The target was kinase-associated lipoprotein B from Bacillaceae.

Target sequence: MDIGDFIVTTKKTGKYIGEITQVFPDHYVFKTLAVLKHPAQGDLHHPNEGDVPFFHERKALAYGEQANIPLKTAKPYSGEIPDYTESLRTAVHGLVEKLEKEDTLYSQKSIAALKNLMKEYGI

Starting minibinder sequence: QPPPLSEAEEYAYDIAEDYIERLEAQGSRRARRQAALLRRLFYRGEYRRLFREARRFARQEGEEIFYYFLQ

Here is the predicted structure of the unmutated complex.
């Protein structure tokens, strides 16, 4: 894949539509255009655990934010590119809805974190 | 064209990358040198070797967090 190609990729449990901005022998750099899945909340090293020393609020990549990815994580994307803000709102609400079906300490803390993030995002 | 990652491999990469960034943020020369090794393995997709090297280093430093996820 080359500079200017659109991709779907994952980054730290978030899923994004992006555009390749740099090509290296072993990785790409992409810029974020839309959010497909919001990052999981809490501590990635203690998945689905609410009883952790630090329960992190984990932000999605911002519009135009660049990140490095392994070549294998990039999949070609040829669809429409959603509005970033609408995609972010949809991804956050989708994650909240999923968590609301679970009644655990983890899901409760995750929903609280996502509500705080919605205020920070202005959505 | 390389084959797509499985969901398990994608999750493993997310954990590994988070660990690499923790090492990069430390001020010690040992942690930065280890992060550079792991970053190269991460980009090459050599995740089994990446986890083996990360687990070895974490044991030397008394860290169990990465080992916990890689049983």
């Amino acid at each position: 894949m080359d500079i200017g190609d659109f991709i779907v990729t994952t980054k730290k449990t978030g899923k994004y539509i992006g555009e390749i901005t740099q090509v290296f022998p072993d990785h790409y750099v992409f810029k974020t255009l839309a959010v497909l899945k919001h990052p999981a909340q809490g501590d990635l090293h203690h998945p689905n655990e609410g009883d952790v020393p630090f329960f992190h609020e984990r932000k999605a990549l911002a519009y135009g934010e660049q990140a490095n990815i392994p070549l294998k994580t990039a999949k070609p994307y040829s669809g429409e590119i959603p509005d970033y803000t609408e995609s972010l709102r949809t991804a956050v609400h989708g994650l909240v809805e999923k968590l609301e079906k679970e009644d655990t300490l983890y899901s409760q803390k995750s929903i609280a974190a996502l509500k705080n993030l919605m205020k920070e995002y202005g959505i | 064209q390389p084959p797509p990652l499985s969901e398990a491999e994608e999750y493993a990469y997310d954990i590994a990358e988070d660990y690499i960034e923790r090492l990069e943020a430390q001020g010690s020369r040992r942690a930065r040198r280890q992060a550079a090794l792991l970053r190269r393995l991460f980009y090459r997709g050599e995740y089994r070797r990446l986890f083996r090297e990360a687990r070895r280093f974490a044991r030397q430093e008394g860290e169990e967090i990465f080992y916990y996820f890689l049983q």

All structures and binding effects described here were inferred by computation, and none was measured.

The P2Y, Y47W variant was set against the starting design, and its predicted binding was superior. The starting design could not be placed reliably on the target, whereas this candidate could, with the binder's loop residue Tyr2 lying against target Leu71 and Lys72. Binder Trp47, in helix 3, made no lasting contact. An aromatic ring suits a leucine and the hydrocarbon stem of a lysine, but neither substitution could be credited alone. Both were carried forward in the parent sequence.

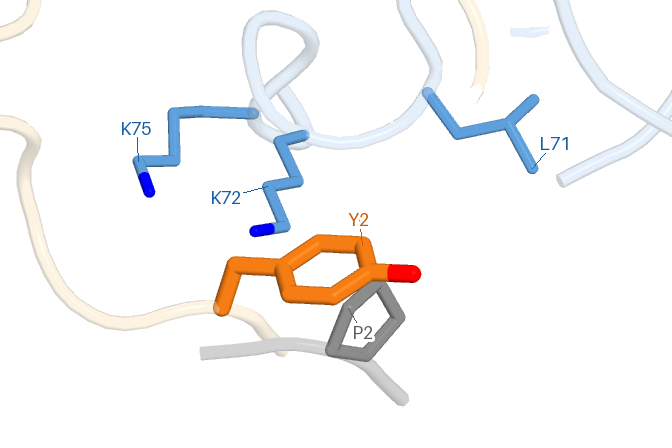
P2Y is shown near target Leu71, Lys72 and Lys75, with the old side chain gray, the new one orange and target residues blue. Each close-up shows one of several predicted models, with close polar atoms joined by dashes; the text follows the consensus of the predictions, so the two can differ.

L5E and Y11E, applied to the parent sequence, yielded what was predicted to be a looser binder. The binder's loop residue Leu5 had rested on target Thr73, while its Tyr11, in helix 1, had covered target Leu44 and Pro47 and hydrogen-bonded to the Leu44 backbone. The candidate had no dependable bound arrangement, plausibly because charged glutamates were poor replacements at largely nonpolar contacts. Neither was kept.

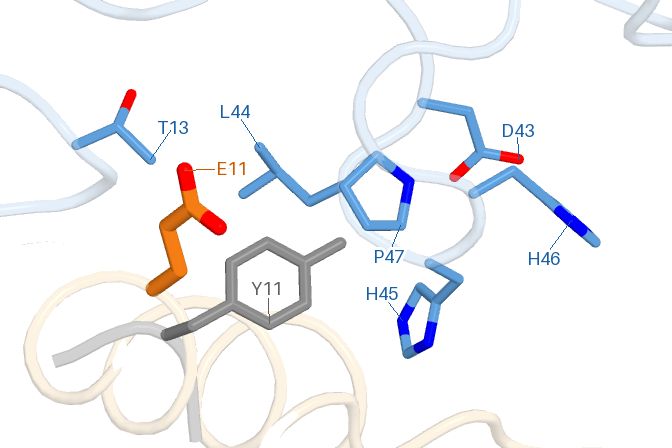
Y11E is shown with target Thr13 and the stretch from Asp43 to Pro47.

Relative to the parent sequence, P4W and Y43Q weakened the modelled association. Binder Pro4, in a loop, had only grazed target Lys75, but binder Tyr43, in helix 2, had nestled among target Asp26, His27, Asn68 and Pro70, with a hydrogen bond to Asn68. Glutamine can form hydrogen bonds but lacks a broad ring, making Y43Q the likelier reason that the placement became uncertain. The pair was dropped.

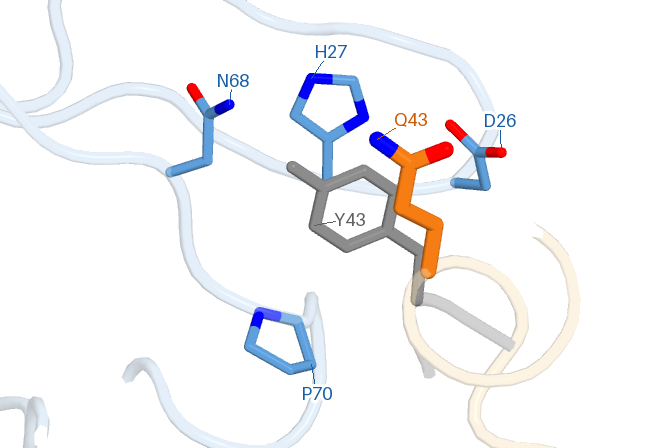
Y43Q is shown among target Asp26, His27, Asn68 and Pro70.

For E17M, R22H, F42I and I65V together, the predicted binding outlook was strongly negative. In binder helix 1, Glu17 had formed a salt bridge with target Lys11, and Arg22 had leaned on target His45. Binder Phe42 in helix 2 had met target Pro70, and binder Ile65 in helix 4 had brushed His45. No convincing complex emerged. Losing the charge pair may have mattered, though the effects were inseparable, and the parent sequence stood.

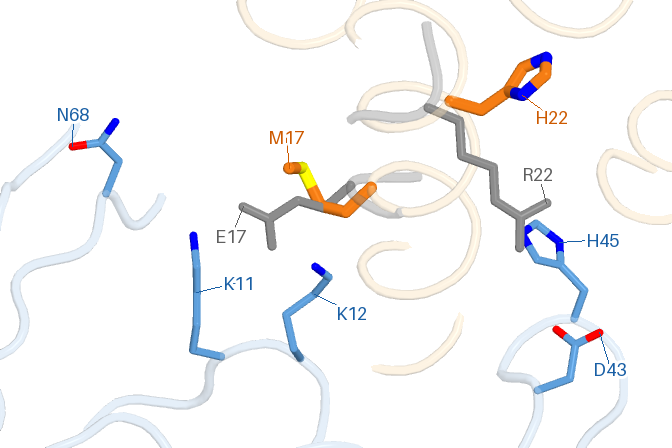
E17M and R22H are laid onto the earlier design's pose near target Lys11, Lys12, Asp43 and His45.

The Y2Q, D14R, F42K, Y68F candidate was compared with the parent sequence, and its computed binding was far inferior. Binder Asp14, in helix 1, had hydrogen-bonded to the backbone of target Lys12 and Thr13. Arginine would bring positive charge to this lysine-rich stretch, a probable mismatch. The other substitutions altered rings that had touched target Leu71 and Lys72 (binder Tyr2), Pro70 (Phe42) and Pro47 (Tyr68, in helix 4). The candidate lacked a reliable placement and was discarded.

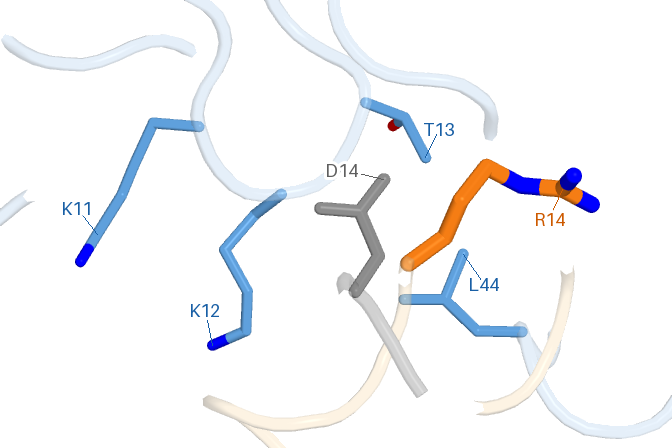
D14R is laid onto the earlier design's pose beside target Lys11, Lys12, Thr13 and Leu44.

Introducing D14Q and Y43T gave a binder expected to be much looser. Its bound geometry was unresolved, leaving only the old contacts as evidence. Glutamine may have been too long to reproduce the bonds from binder Asp14 to the target backbone, and threonine too small to span target Asp26, His27, Asn68 and Pro70 as tyrosine had. Neither substitution was retained.

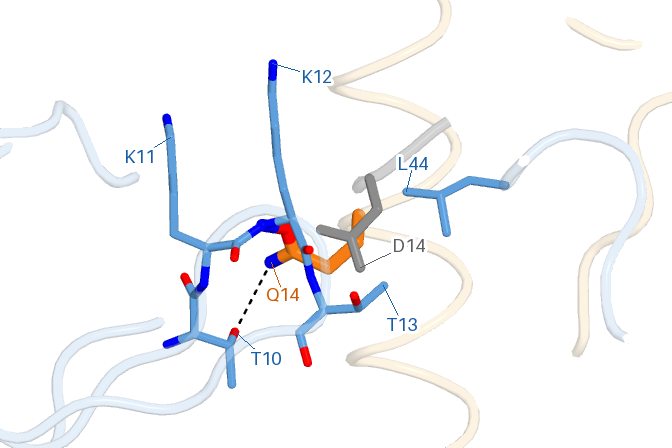
D14Q is shown with target Thr10, Lys11, Lys12, Thr13 and Leu44.

Compared with the parent sequence, Y2P and I15V left the predicted association about the same. Restoring proline removed the binder's contacts with target Leu71 and Lys72. In helix 1, the smaller Val15 still reached target Leu44 but no longer His45, which binder Tyr19 now touched. This suggested that the Tyr2 contacts were dispensable and valine was tolerable at position 15, but the parent sequence was not replaced.

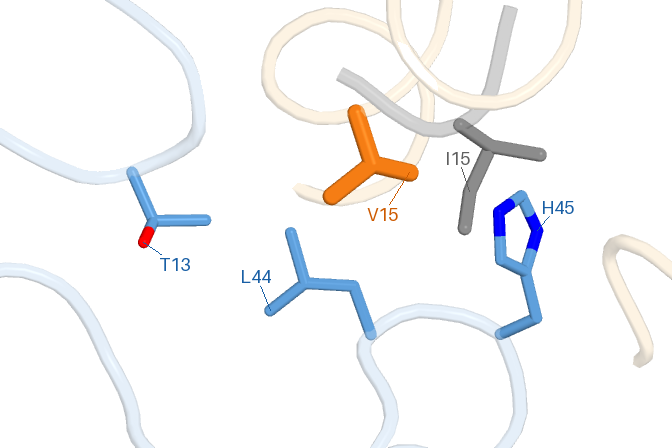
I15V is shown beside target Thr13, Leu44 and His45.

The computed binding outlook for P4W, I15M, E17D and Y43H was negative. Binder Ile15 had lain against target Leu44 and His45, and binder Glu17 had paired with target Lys11. A shorter aspartate might reach that lysine less easily, while histidine would fill less of the space that binder Tyr43 had occupied beside target Asn68. Without a trustworthy complex, these readings remained tentative, and the candidate was set aside.

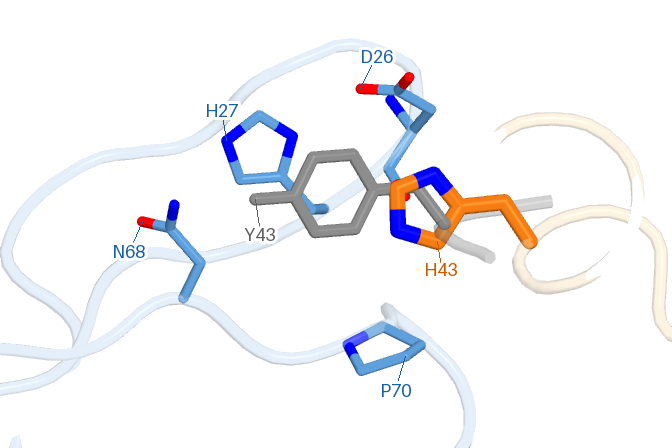
Y43H is shown among target Asp26, His27, Asn68 and Pro70.

When the D18T, Y43T variant was set against the parent sequence, its modelled binding was far inferior. Binder Asp18, in helix 1, had hydrogen-bonded to target His45, and binder Tyr43 to target Asn68. Threonine offers neither a carboxylate nor an aromatic surface, and it is a mediocre helix former, so both patches may have suffered. The candidate found no well-defined position on the target and was rejected.

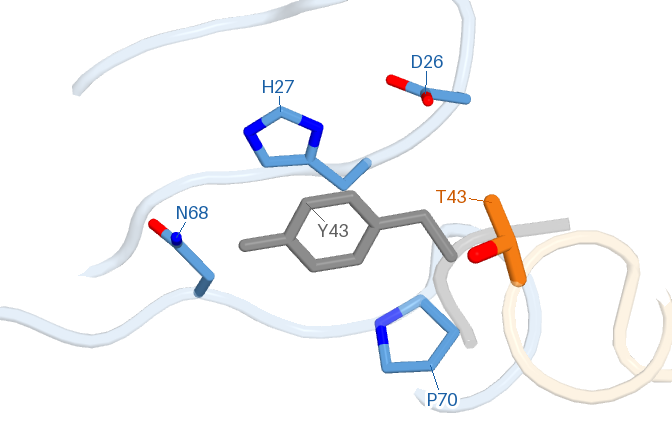
Y43T is shown with target Asp26, His27, Asn68 and Pro70.

D14P, E21D, R22P and Y43Q, applied together, yielded a looser binder in the prediction. Binder Glu21, in helix 1, had formed a salt bridge with target Lys12, which a shorter acid might strain. The prolines removed side chains that had engaged target Lys12, Thr13 and His45, and probably distorted the same helix. The binder's Tyr43 ring was gone as well. No reliable complex was obtained, and none of the substitutions was kept.

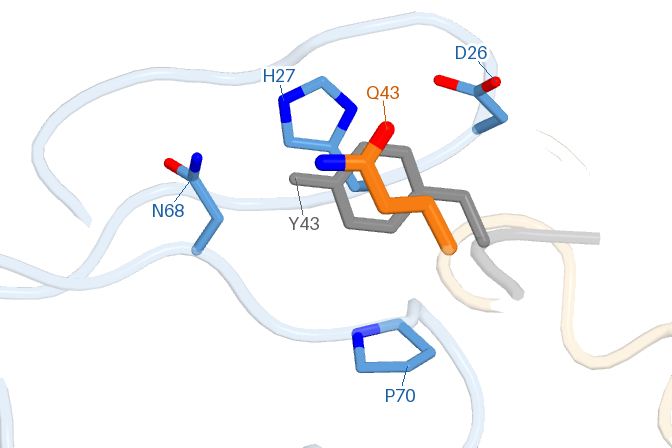
Y43Q is laid onto the earlier design's pose among target Asp26, His27, Asn68 and Pro70.

Relative to the parent sequence, Y11N and E21Q weakened the predicted association. Asparagine was probably too short to replace binder Tyr11 across target Leu44 and Pro47, and neutral glutamine could not preserve the salt bridge to target Lys12. Either loss could have accounted for the uncertain placement of this candidate, which went no further.

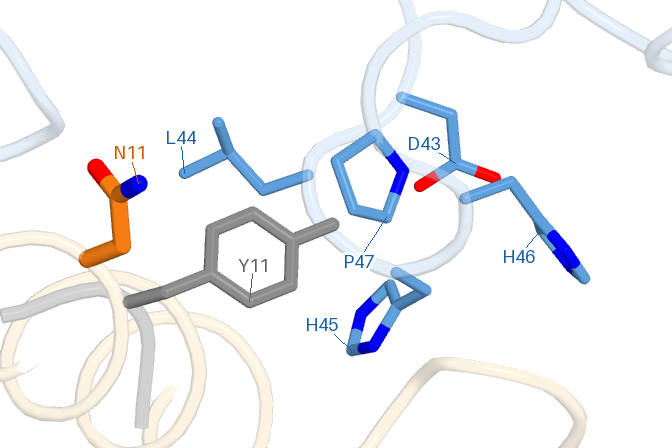
Y11N is shown beside target Asp43, Leu44, His45, His46 and Pro47.

For F42Y alone, the modelled binding outlook was strongly positive. Like phenylalanine before it, Tyr42 in binder helix 2 lay against target Pro70, a favorable pairing of aromatic and proline rings. The added hydroxyl had no identified partner on the target. Meanwhile, binder Tyr2 left target Leu71 and Lys72, and binder Tyr13 left Pro70. The contacts therefore did not explain the gain, although it belonged to this substitution. The candidate became the parent sequence.

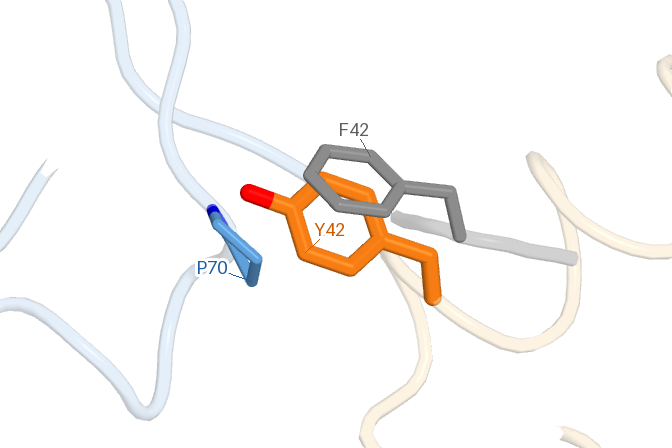
F42Y is shown next to target Pro70.

The D14G, Y19L variant was weighed against the new parent sequence, and its predicted binding was far inferior. In binder helix 1, Gly14 only skimmed target Lys12, Thr13 and Leu44, without the hydrogen bonds of aspartate, and Leu19 scarcely reached target His45, where tyrosine had rested. Binder Phe66 also lost His45. Renewed contacts from binder Tyr2 and Leu5 to target residues Leu71 through Thr73 apparently could not compensate, and the candidate was dropped.

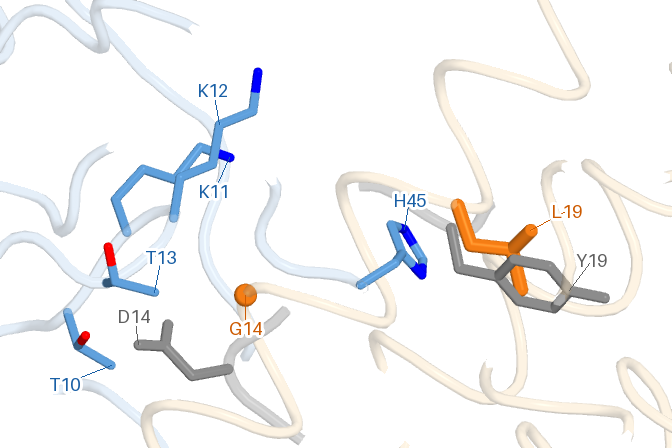
D14G and Y19L are shown with target Thr10, Lys11, Lys12, Thr13 and His45.

R22A, applied to the parent sequence, produced a binder computed to be much looser. In this parent, binder Arg22 had formed a salt bridge with target Asp43 while lying along His45. Alanine held neither, and the binder shifted, its Asp18 pairing with target Lys12 and its Tyr11 leaving target Thr13. Since alanine suits helices, the lost charge and reach were the likely cause. Arg22 stayed.

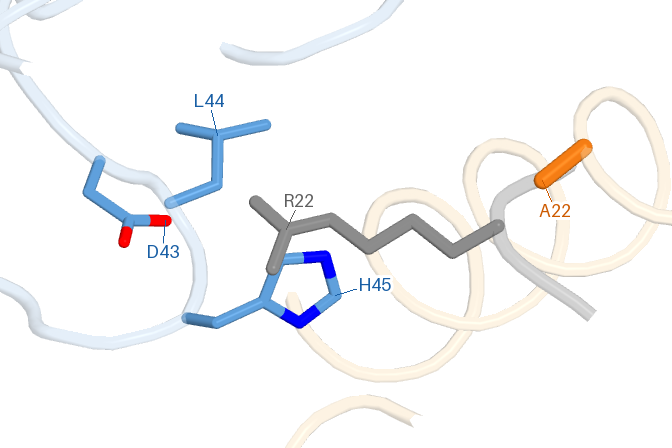
R22A is shown near target Asp43, Leu44 and His45.

Against the parent sequence, D14G and E63I greatly weakened the expected association. Binder loop position 63 had no persistent target contact with either side chain. Gly14 again gave up the hydrogen bonds to target Lys12 and Thr13, while binder Tyr11 lost its bond to target Leu44 and binder Ile15 parted from target His45. Binder Glu10 gained a salt bridge with target Lys15, seemingly too little to offset these losses. The pair was not adopted.

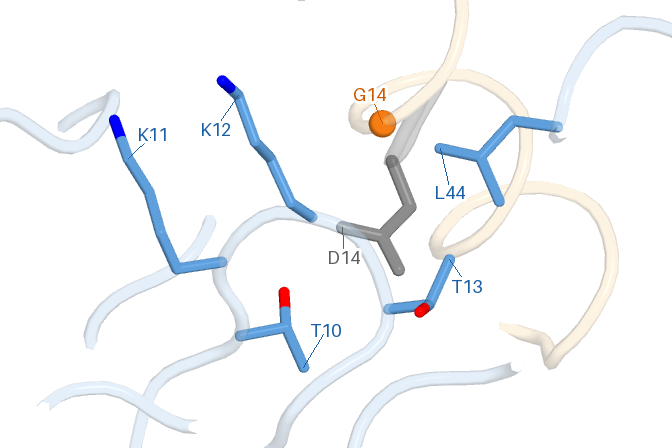
D14G is shown beside target Thr10, Lys11, Lys12, Thr13 and Leu44.

With Y11L and D14Y, the predicted binding outlook was strongly negative. Binder Leu11 kept none of tyrosine's contacts with target Thr13, Leu44 and Pro47, suggesting that hydrophobicity alone was insufficient there. Binder Tyr14 lay against target Lys12, Thr13 and Leu44 but lacked the backbone hydrogen bonds. The salt bridge from binder Arg22 to target Asp43 also disappeared. The parent sequence was unchanged.

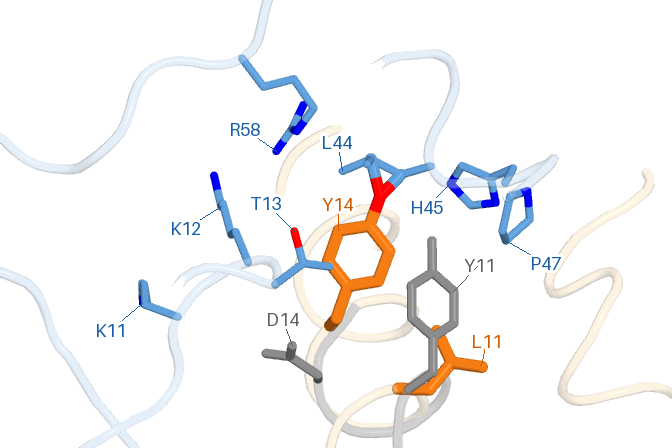
D14Y and Y11L are shown with target Lys12, Thr13, Leu44, His45 and Pro47.

The single D14G variant was set against the parent sequence, and its computed binding was far inferior. Hydrogen bonds to the backbone of target Lys12 and Thr13 gave way to glancing contact, and the binder moved. Its Glu10 reached target Thr10 and Lys15 and its Tyr13 reached target Pro70, while its Ile15 lost target His45. In this background, aspartate apparently anchored helix 1, although glycine's flexibility may also have contributed. The candidate was rejected.

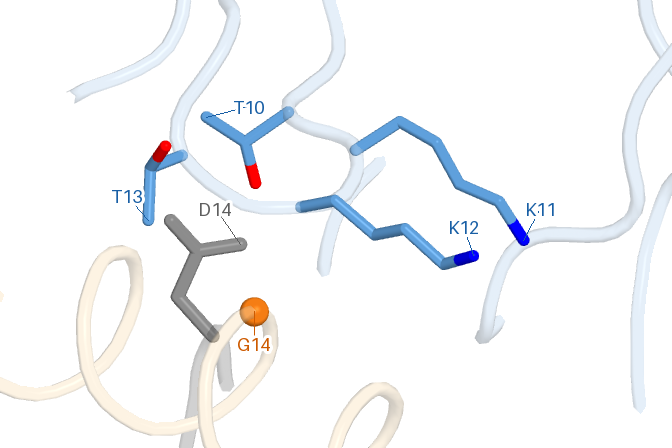
D14G is shown with target Thr10, Lys11, Lys12 and Thr13.

Y13L, D14G, I15V and Y19L, applied together in helix 1, yielded a binder predicted to be tighter. Binder Leu13 lost tyrosine's faint contact with target Pro70 and Thr73, Gly14 and Leu19 only brushed the target, and Val15 held target Leu44 and His45. Elsewhere, binder Tyr2 met target Lys72 and hydrogen-bonded through its backbone to Lys75, binder Glu7 paired with target Lys98, and binder Phe66 lost His45. Because D14G with Y19L had fared badly, adding Y13L and I15V made the difference, perhaps by letting the helix settle differently, though the local contacts did not show how. All four substitutions were kept.

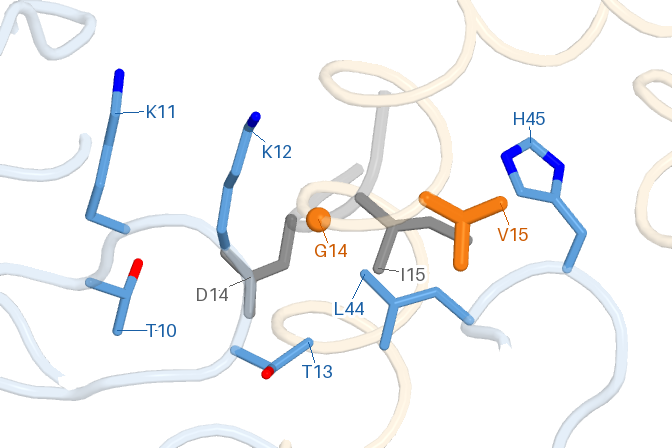
D14G and I15V are shown near target Lys12, Thr13, Leu44 and His45.

That candidate was the best overall, with predicted binding far better than that of the starting design. It carried P2Y, Y13L, D14G, I15V, Y19L, F42Y and Y47W.

Final sequence: QYPPLSEAEEYALGVAEDLIERLEAQGSRRARRQAALLRRLYYRGEWRRLFREARRFARQEGEEIFYYFLQ

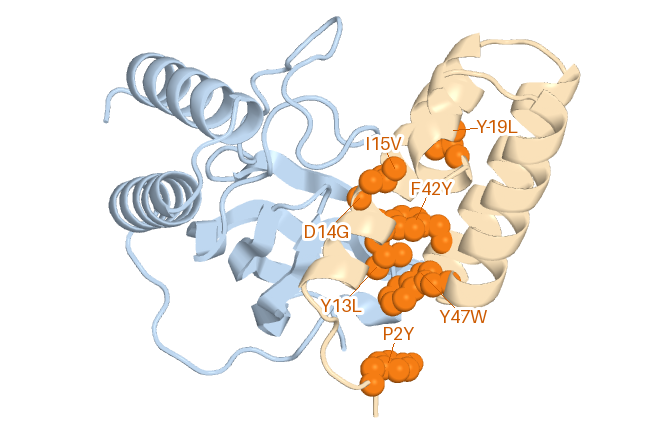
The whole final complex is shown with the target pale blue, the binder pale orange and side chains that differ from the start as orange spheres.

The predictions favored a binder whose helix 1 offered acids to the target's lysines: Glu7 to Lys98, Glu10 to Lys15, Glu17 to Lys11 and Glu21 to Lys12. The same helix held the target loop from Asp43 to Pro47 through a tyrosine at position 11, a branched hydrophobic residue at 15, a hydrogen-bonding aspartate at 18 and an arginine at 22. Binder helix 4 added hydrogen bonds from Glu64, the Ile65 backbone and Tyr67 to target His46, His45 and Glu49, respectively, with binder Tyr68 against target His45 and Pro47, though this helix was little tested.

Around target Pro70, the predictions favored aromatic residues on the binder: tyrosine over phenylalanine at 42, Tyr43 bonded to target Asn68, and Trp47, which in the final complex lay against target Pro70, Lys72 and Thr73. Binder Tyr2 and the Gly45 backbone also engaged target Lys72. Among the final residues, single substitutions directly supported only Tyr42 and Arg22.

The predictions disfavored trimming binder Arg22 to alanine, and every candidate that replaced Tyr11 or Tyr43, altered Glu17, Asp18 or Glu21, or put prolines in helix 1 fared worse, always alongside other substitutions. At binder position 14 they favored aspartate facing the backbone of target Lys12 and Thr13, with glycine succeeding only in the company of Leu13, Val15 and Leu19, a group best carried forward together.